One arginine stood out on the target, a bacterial RNA-binding protein: the starting minibinder held it in two ways at once, by a salt bridge and a hydrogen bond. All structures here were modelled, and every effect on binding was computed, never measured in an experiment.

Target: MAKRPRLPRPVPVKEVVRGILSPGDQDGLELRQQIRRVWEAVVPAALLSQARLVDLRRQELWVEVSSSPWAQELQFLKPKILAALDRALGPGKVKDLRVRVGKSSA

Starting binder: MSLFERIARAFTQEIIEFLGFDEAEIEFRLEPGGTAIAILRGDGLDVILEFYYDPFGGTLTLIARIKENGKEETFYFYLDLEELLQ

Backbone model:
């Protein structure tokens, strides 16, 4: 007779993650948190609700917006956003802001 | 392999070990937008694990659905990765 135990309510989520984080992973998480903070500080609230940060690859920050007019608004702000990121992170961390229009909505 | 994928696979392995799977079919998919799905079948169990990750917000959510003999239980787990950073 086999009896499967129930999944314990407190799966040790924090300890699983802590066990796999490397110093490089921690640096990457911290960088993304800094990017988010600059982004939220510079971008107007109306645009924040229509845009989300998607990825940082090869020093390019990818952002998805809900429509083409919002993409145009973000392109207008791009120099200001990149300048703020350079001031907060130092040069060479984010070289460009890439914008795409998303098809999915919440 | 991205951090998110490593996290999702490690949790999947922990659940496999906890549930005591001897012979399980495992399907793992990494979806666009910070989602991963693991499907486990074997030993009379069907298990679906859904992982949601926001790298810029630093949050991880796991939804585990375990079905056995027509009965399904759902478990929710949440982690703020910012709390792991000093």
């Amino acid at each position: 007779m086999a009896k499967r135990p129930r999944l314990p309510r407190p799966v040790p989520v924090k300890e699983v993650v802590r066990g796999i984080l490397s110093p490089g992973d921690q640096d990457g998480l911290e960088l993304r948190q800094q990017i988010r903070r600059v982004w939220e500080a510079v971008v107007p609230a109306a645009l924040l609700s229509q845009a989300r940060l998607v990825d940082l690859r090869r020093q390019e920050l990818w952002v998805e917006v809900s429509s083409s007019p919002w993409a145009q608004e973000l392109q207008f702000l791009k120099p200001k956003i990149l300048a703020a990121l350079d001031r907060a992170l130092g040069p060479g961390k984010v070289k460009d802001l890439r914008v795409r229009v998303g098809k999915s909505s919440a | 392999m991205s951090l998110f994928e490593r996290i999702a696979r490690a949790f999947t392995q922990e659940i496999i070990e906890f549930l005591g799977f001897d012979e399980a079919e495992i399907e793992f998919r990494l979806e666009p937008g910070g989602t991963a799905i693991a499907i486990l079948r074997g030993d009379g169990l069907d298990v679906i694990l859904e992982f949601y990750y926001d790298p810029f917000g630093g949050t991880l959510t796991l939804i585990a659905r375990i079905k056995e003999n027509g009965k399904e239980e759902t478990f929710y787990f949440y982690l703020d990765l910012e709390e792991l950073l000093q």

That arginine was the target's Arg36. Around it, the site took in helical residues from Val13 onward, a strand patch around Val54 and a proline-rich loop near the N-terminus. Each mutant was built on the running best, initially the starting binder, and compared with it.

## Positions 6, 7 and 77

The first mutant changed arginine 6 to asparagine, isoleucine 7 to phenylalanine and phenylalanine 77 to isoleucine. In the binder's first helix, Arg6 had bonded to target Asp25 and the Ile20 backbone, while Ile7 touched Val17 and Ile20. Phe77, on the last strand, had met target Val11 and Val13. Predicted binding was far weaker, with no reliable placement of the binder. A lost salt bridge or crowding at position 7 may have contributed.

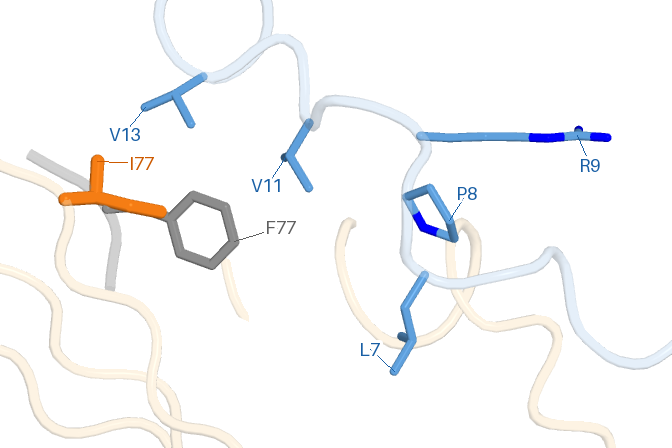
Phenylalanine 77 to isoleucine near target Val11 and Val13, with the old side chain gray, the new one orange and target residues blue. Dashes in these pictures mark polar contacts in a single prediction; the text follows the consensus of the predictions, so the two can differ.

## Positions 3, 60 and 77

Leucine 3 to lysine came with leucine 60 to aspartate and phenylalanine 77 to arginine. Leu3 had rested against target Leu21, Asp25 and Leu29, Leu60 had grazed Val17, and Phe77 had covered Val11 and Val13. The predicted loss was large, and the binder's position was again uncertain. Three new charges probably suited this mostly nonpolar surface poorly.

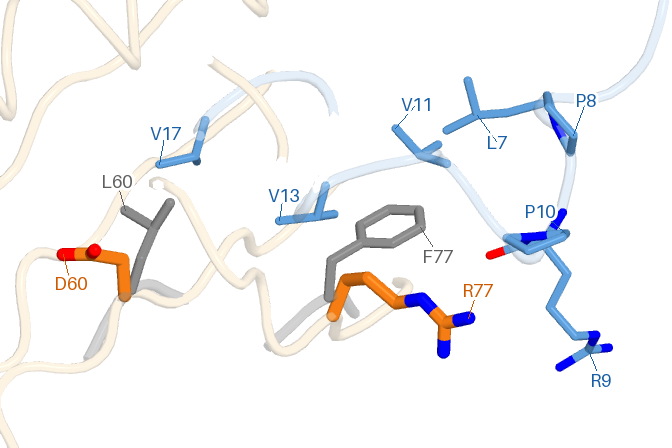
Phenylalanine 77 to arginine and leucine 60 to aspartate, overlaid on the earlier pose near target Val11, Val13 and Val17.

## Positions 68 and 85

This mutant paired glutamate 68 to serine with leucine 85 to valine. Glu68 had no lasting target contact, whereas Leu85, in the second helix, had lain against target Gln26, Leu29 and Glu30. The pair was predicted to diminish binding. Ser68 brushed target Arg4, and Val85 kept all three partners, though its shorter side chain may have fitted less snugly.

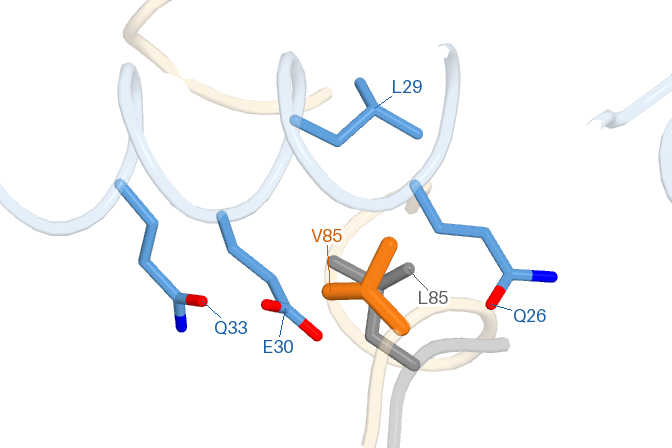
Leucine 85 to valine beside target Gln26, Leu29 and Glu30.

## Position 56

The sole mutation was phenylalanine 56 to methionine. This loop residue had sat among target Arg32, Ile35, Leu53, Val54, Asp55 and Leu61, its backbone hydrogen-bonded to Arg36. Predicted binding was stronger, and the mutant became the running best. Met56 preserved all those contacts, and neighboring Pro55 now met target Asp55. A flexible nonpolar chain perhaps settled into the pocket more easily than a rigid ring.

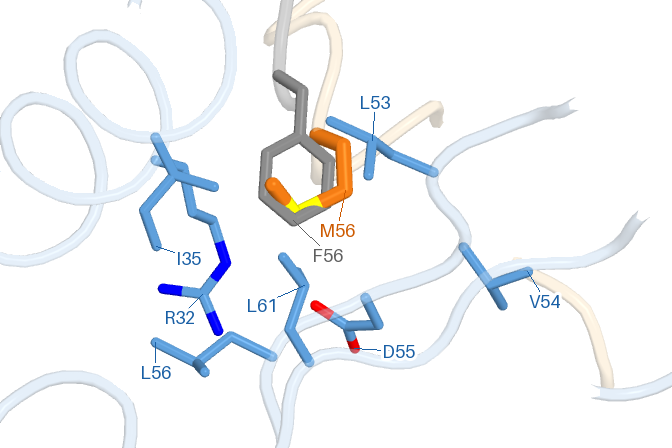
Phenylalanine 56 to methionine among target Arg32, Ile35, Leu53 and Leu61.

## Positions 75, 77 and 83

Phenylalanine 75 to methionine and phenylalanine 77 to methionine accompanied glutamate 83 to aspartate. Phe75 had touched target Leu7, Phe77 now only skimmed Pro8, and Glu83 had formed a salt bridge with Lys14. Predicted binding hardly moved, so none was kept. Met75 retained target Leu7, Met77 grazed Val13 and Asp83 lost the bridge, suggesting that it was dispensable.

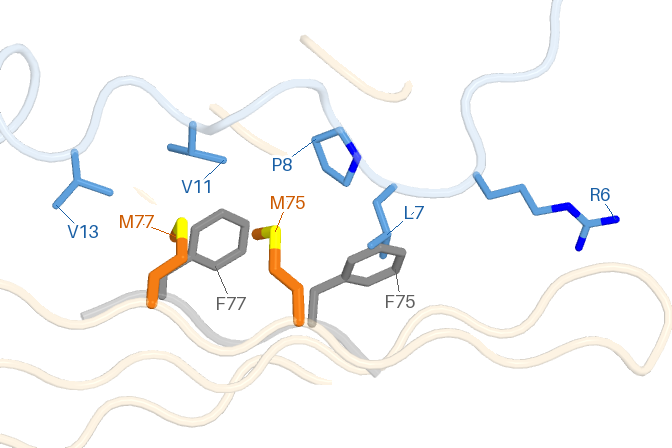
Phenylalanines 75 and 77 to methionine near target Leu7 and Val13.

## Positions 6, 57 and 77

Here the mutations were arginine 6 to glutamine, glycine 57 to serine and phenylalanine 77 to tyrosine. Arg6 had bonded to target Asp25 and Ile20, while Gly57 lightly touched Arg36 and Phe77 skimmed Pro8. The result was a predicted loss. Tyr77 reached target Pro10, Val11 and Val13, and Ser57 still brushed Arg36. Gln6 merely leaned on target Ile20, making its lost polar bonds a plausible cause.

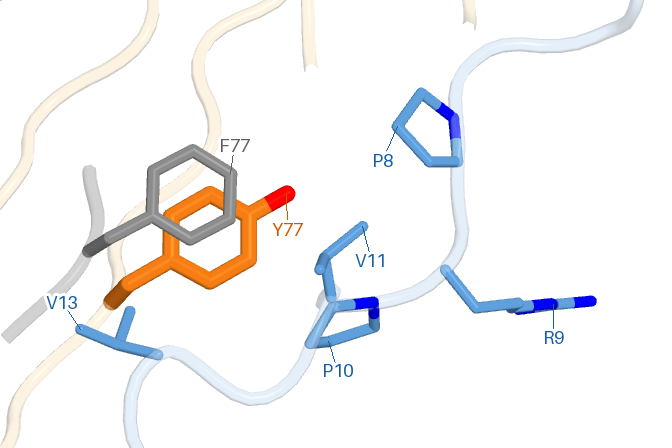
Phenylalanine 77 to tyrosine beside target Pro10, Val11 and Val13.

## Position 71

Lysine 71 to glutamate reversed a charge on the last strand, at a residue with no persistent target contact. Predicted binding was essentially unchanged, and the mutation was dropped. Glu71 found no partner either, which probably explained the indifference.

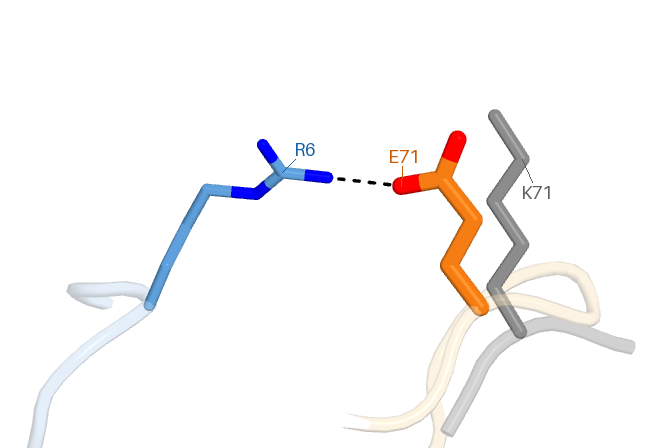
Lysine 71 to glutamate, shown with target Arg6.

## Positions 53 and 58

Tyrosine 53 to phenylalanine was combined with glycine 58 to asparagine. Of these two strand residues, Tyr53 had grazed target Leu29 and Gly58 had no regular partner. A predicted gain made this the running best. Phe53 made no stable contact, while Asn58 lay against target Leu29 and hydrogen-bonded to its backbone and to Arg32. Those bonds offered one explanation, but removing the tyrosine hydroxyl could also have helped.

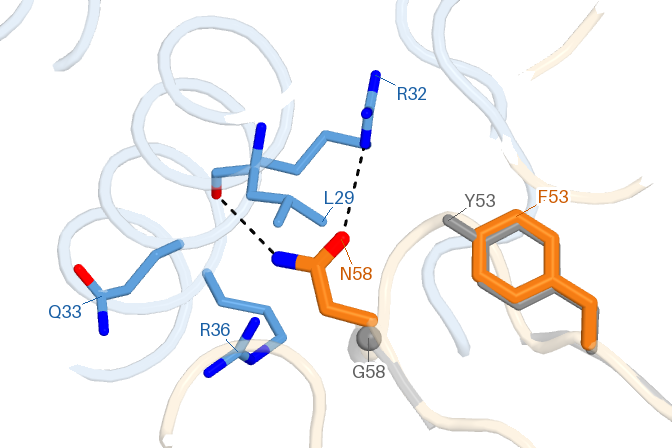
Glycine 58 to asparagine and tyrosine 53 to phenylalanine near target Leu29 and Arg32.

## Positions 19, 73 and 82

This mutant carried leucine 19 to phenylalanine, glutamate 73 to arginine and glutamate 82 to proline. Leu19 had contacted target Arg4, and Glu73 had paired with target Arg6. Glu82 had bonded to target Gln33 and Arg36. Predicted binding fell sharply. Phe19 kept a backbone bond to target Arg4 and Pro82 still touched Gln33, but both mutated glutamates lost their salt bridges. That loss probably mattered, and proline may also have distorted the second helix.

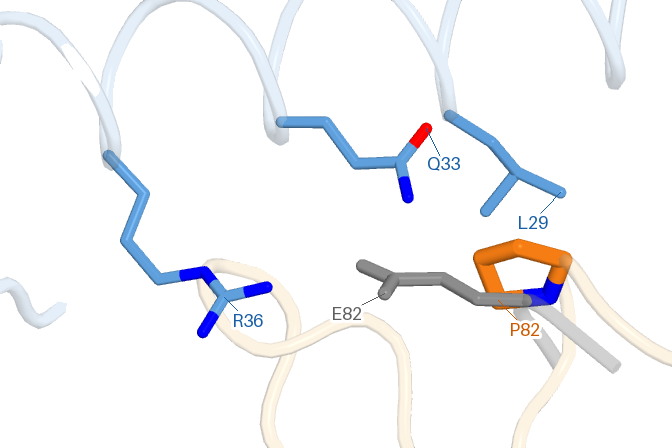
Glutamate 82 to proline beside target Gln33 and Arg36.

## Positions 11, 75 and 77

Phenylalanine 11 to leucine joined phenylalanine 75 to histidine and phenylalanine 77 to tyrosine. Phe11 had touched target Val11, Val13 and Val16, Phe75 had met Leu7 and Pro8, and Phe77 again covered Val11 and Val13. The trio was predicted to boost binding and entered the running best. Leu11 kept target Val13 and Val16, His75 kept Leu7, and Tyr77 kept both valines. The contacts did not explain the gain, and tyrosine 77 had also appeared in an earlier predicted loss.

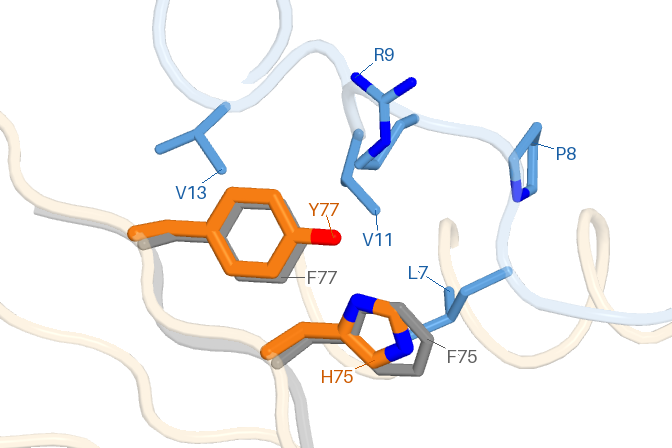
Phenylalanine 77 to tyrosine and phenylalanine 75 to histidine near target Leu7, Val11 and Val13.

## Positions 14, 18 and 34

Glutamate 14 to alanine and phenylalanine 18 to glutamate, both in the first helix, came with glycine 34 to asparagine. Glu14 had touched target Val16, Phe18 had spanned Leu7, Pro8 and Pro12, and Gly34 had no partner. Predicted binding stayed level, and the running best stood. Ala14 grazed target Val11 and Val16, Glu18 retained only Leu7, and Asn34 made no contact. The ring at 18 appeared nonessential.

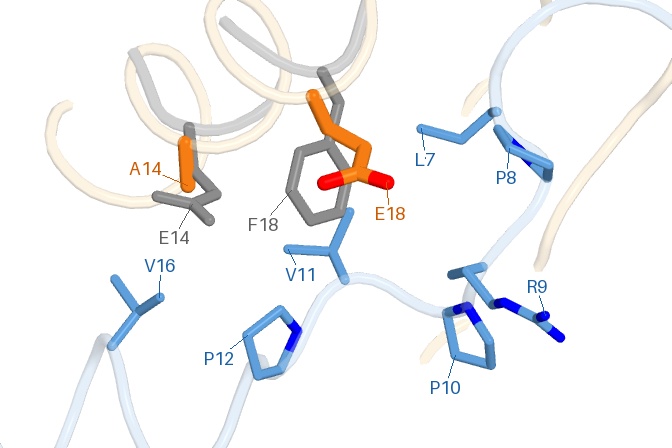
Phenylalanine 18 to glutamate and glutamate 14 to alanine near target Leu7, Pro12 and Val16.

## Position 79

Leucine 79 to arginine altered a strand residue that had nestled against target Val13, Lys14 and Val17. Predicted binding was weaker. Arg79 held only target Val13, probably because a positive charge fitted badly between nonpolar valines and a lysine.

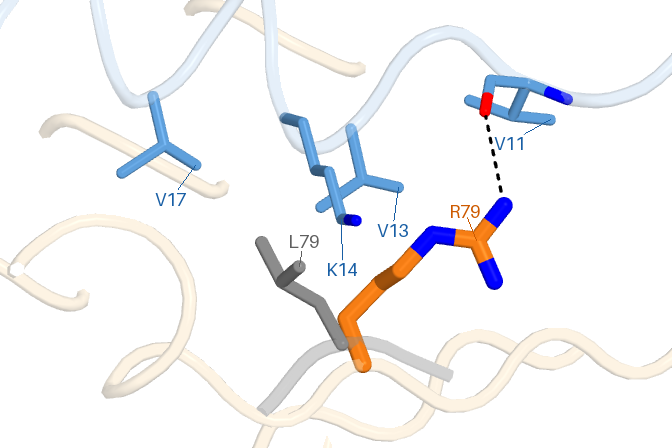
Leucine 79 to arginine beside target Val13, Lys14 and Val17.

## Position 58

Asparagine 58 to glycine restored the original residue where Asn58 had touched target Leu29 and bonded to its backbone. There was no appreciable predicted change, and asparagine stayed. Gly58 only brushed target Arg36. The hydrogen bond therefore seemed to add little, hinting that Phe53 had mattered in the earlier pair.

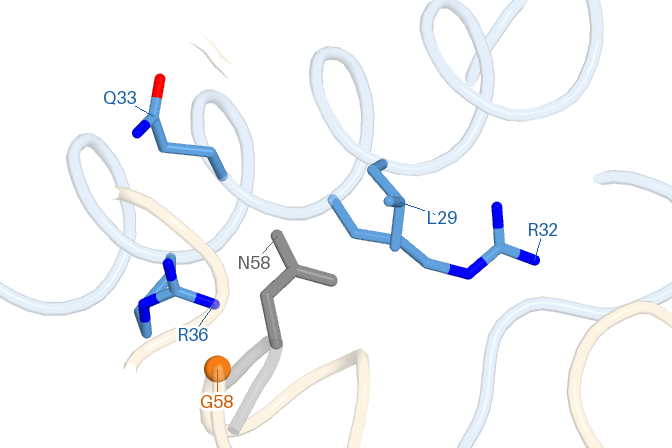
Asparagine 58 to glycine near target Leu29 and Arg36.

## Positions 14, 18 and 35

Glutamate 14 to alanine and phenylalanine 18 to glutamate returned, now with threonine 35 to valine. Glu14 had met target Val16, Phe18 had covered Leu7, Pro8 and Pro12, and Thr35 lacked a partner. Predicted binding held steady, and nothing was adopted. Ala14 skimmed target Val16, Glu18 kept Leu7 and Val35 stayed clear, again suggesting a tolerant edge of the interface.

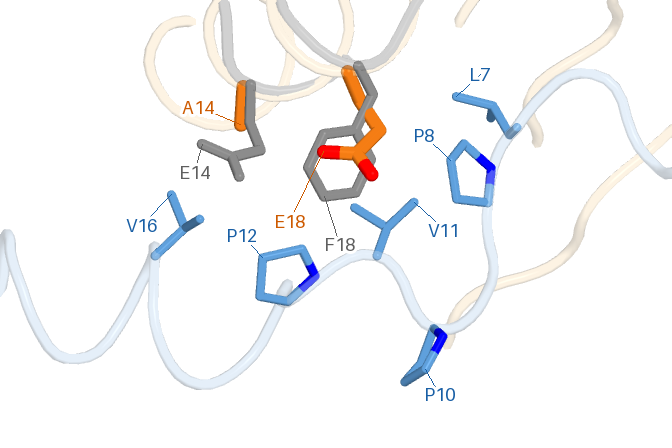
Phenylalanine 18 to glutamate and glutamate 14 to alanine near target Leu7, Pro8 and Val16.

## Positions 82 and 83

Glutamate 82 to histidine and glutamate 83 to tyrosine replaced adjacent acids. Glu82 had engaged target Gln33 and Arg36, and Glu83 had paired with Lys14. A large predicted loss followed. His82 touched target Leu29, Glu30 and Gln33 and hydrogen-bonded to Glu30, while Tyr83 found no partner. Both salt bridges vanished. Since the Lys14 bridge had seemed dispensable, the Arg36 bridge was the likelier cost.

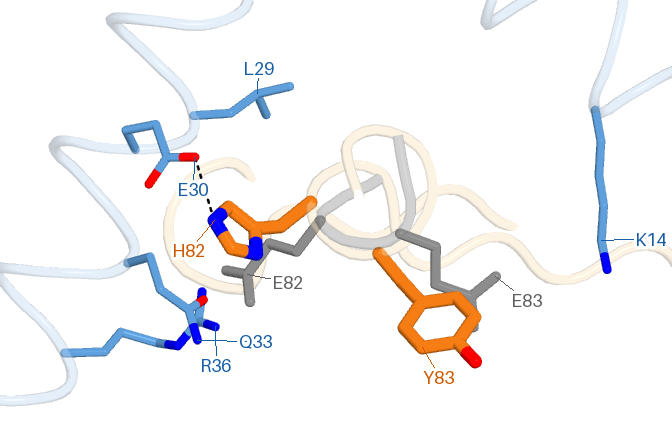
Glutamate 82 to histidine and glutamate 83 to tyrosine near target Lys14, Glu30, Gln33 and Arg36.

## Position 57

Glycine 57 to lysine changed a loop residue in slight contact with target Arg36. Predicted binding was stronger, and the mutation was kept. Lys57 itself still only grazed that arginine, leaving no direct explanation. Binder Pro55 regained target Asp55, so the loop may have shifted favorably.

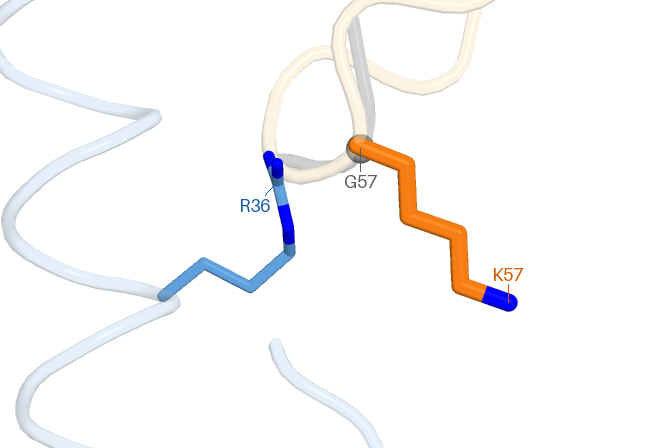
Glycine 57 to lysine near target Arg36.

## What the predictions favored

That mutant was the overall best, with a confidently modelled interface and far stronger predicted binding than the start. It carried Leu11, Phe53, Met56, Lys57, Asn58, His75 and Tyr77.

Final binder: MSLFERIARALTQEIIEFLGFDEAEIEFRLEPGGTAIAILRGDGLDVILEFYFDPMKNTLTLIARIKENGKEETHYYYLDLEELLQ

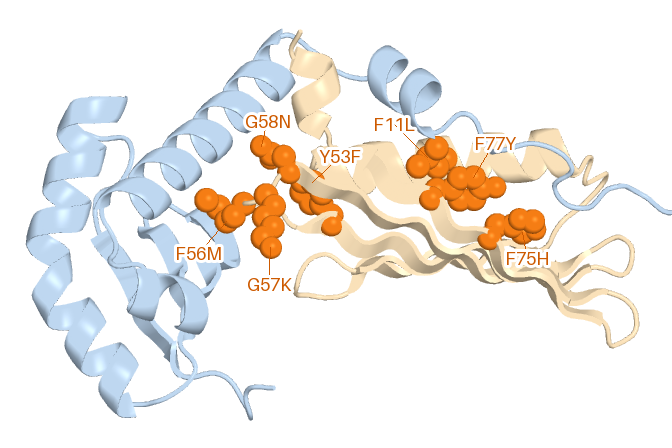
The final complex, with the target pale blue, the binder pale orange and side chains that differ from the start as orange spheres.

The predictions favored nonpolar coverage of the target's helical surface from Val13 to Leu29, supplied by binder Leu3, Ile7, Leu11, Leu79, Leu84 and Leu85, with Tyr77 against target Val11 and Val13. Single mutations supported methionine over phenylalanine at 56, in the pocket by target Ile35 and Leu61, lysine over glycine at 57, and leucine over arginine at 79.

They also favored keeping binder Arg6 opposite target Asp25 and Glu82 opposite Arg36, although both were only ever changed alongside other residues. Binder positions 14, 18, 58 and 71 looked tolerant. The changes to avoid, on these predictions, were putting charges on the nonpolar core of the interface and giving up either of those two salt bridges.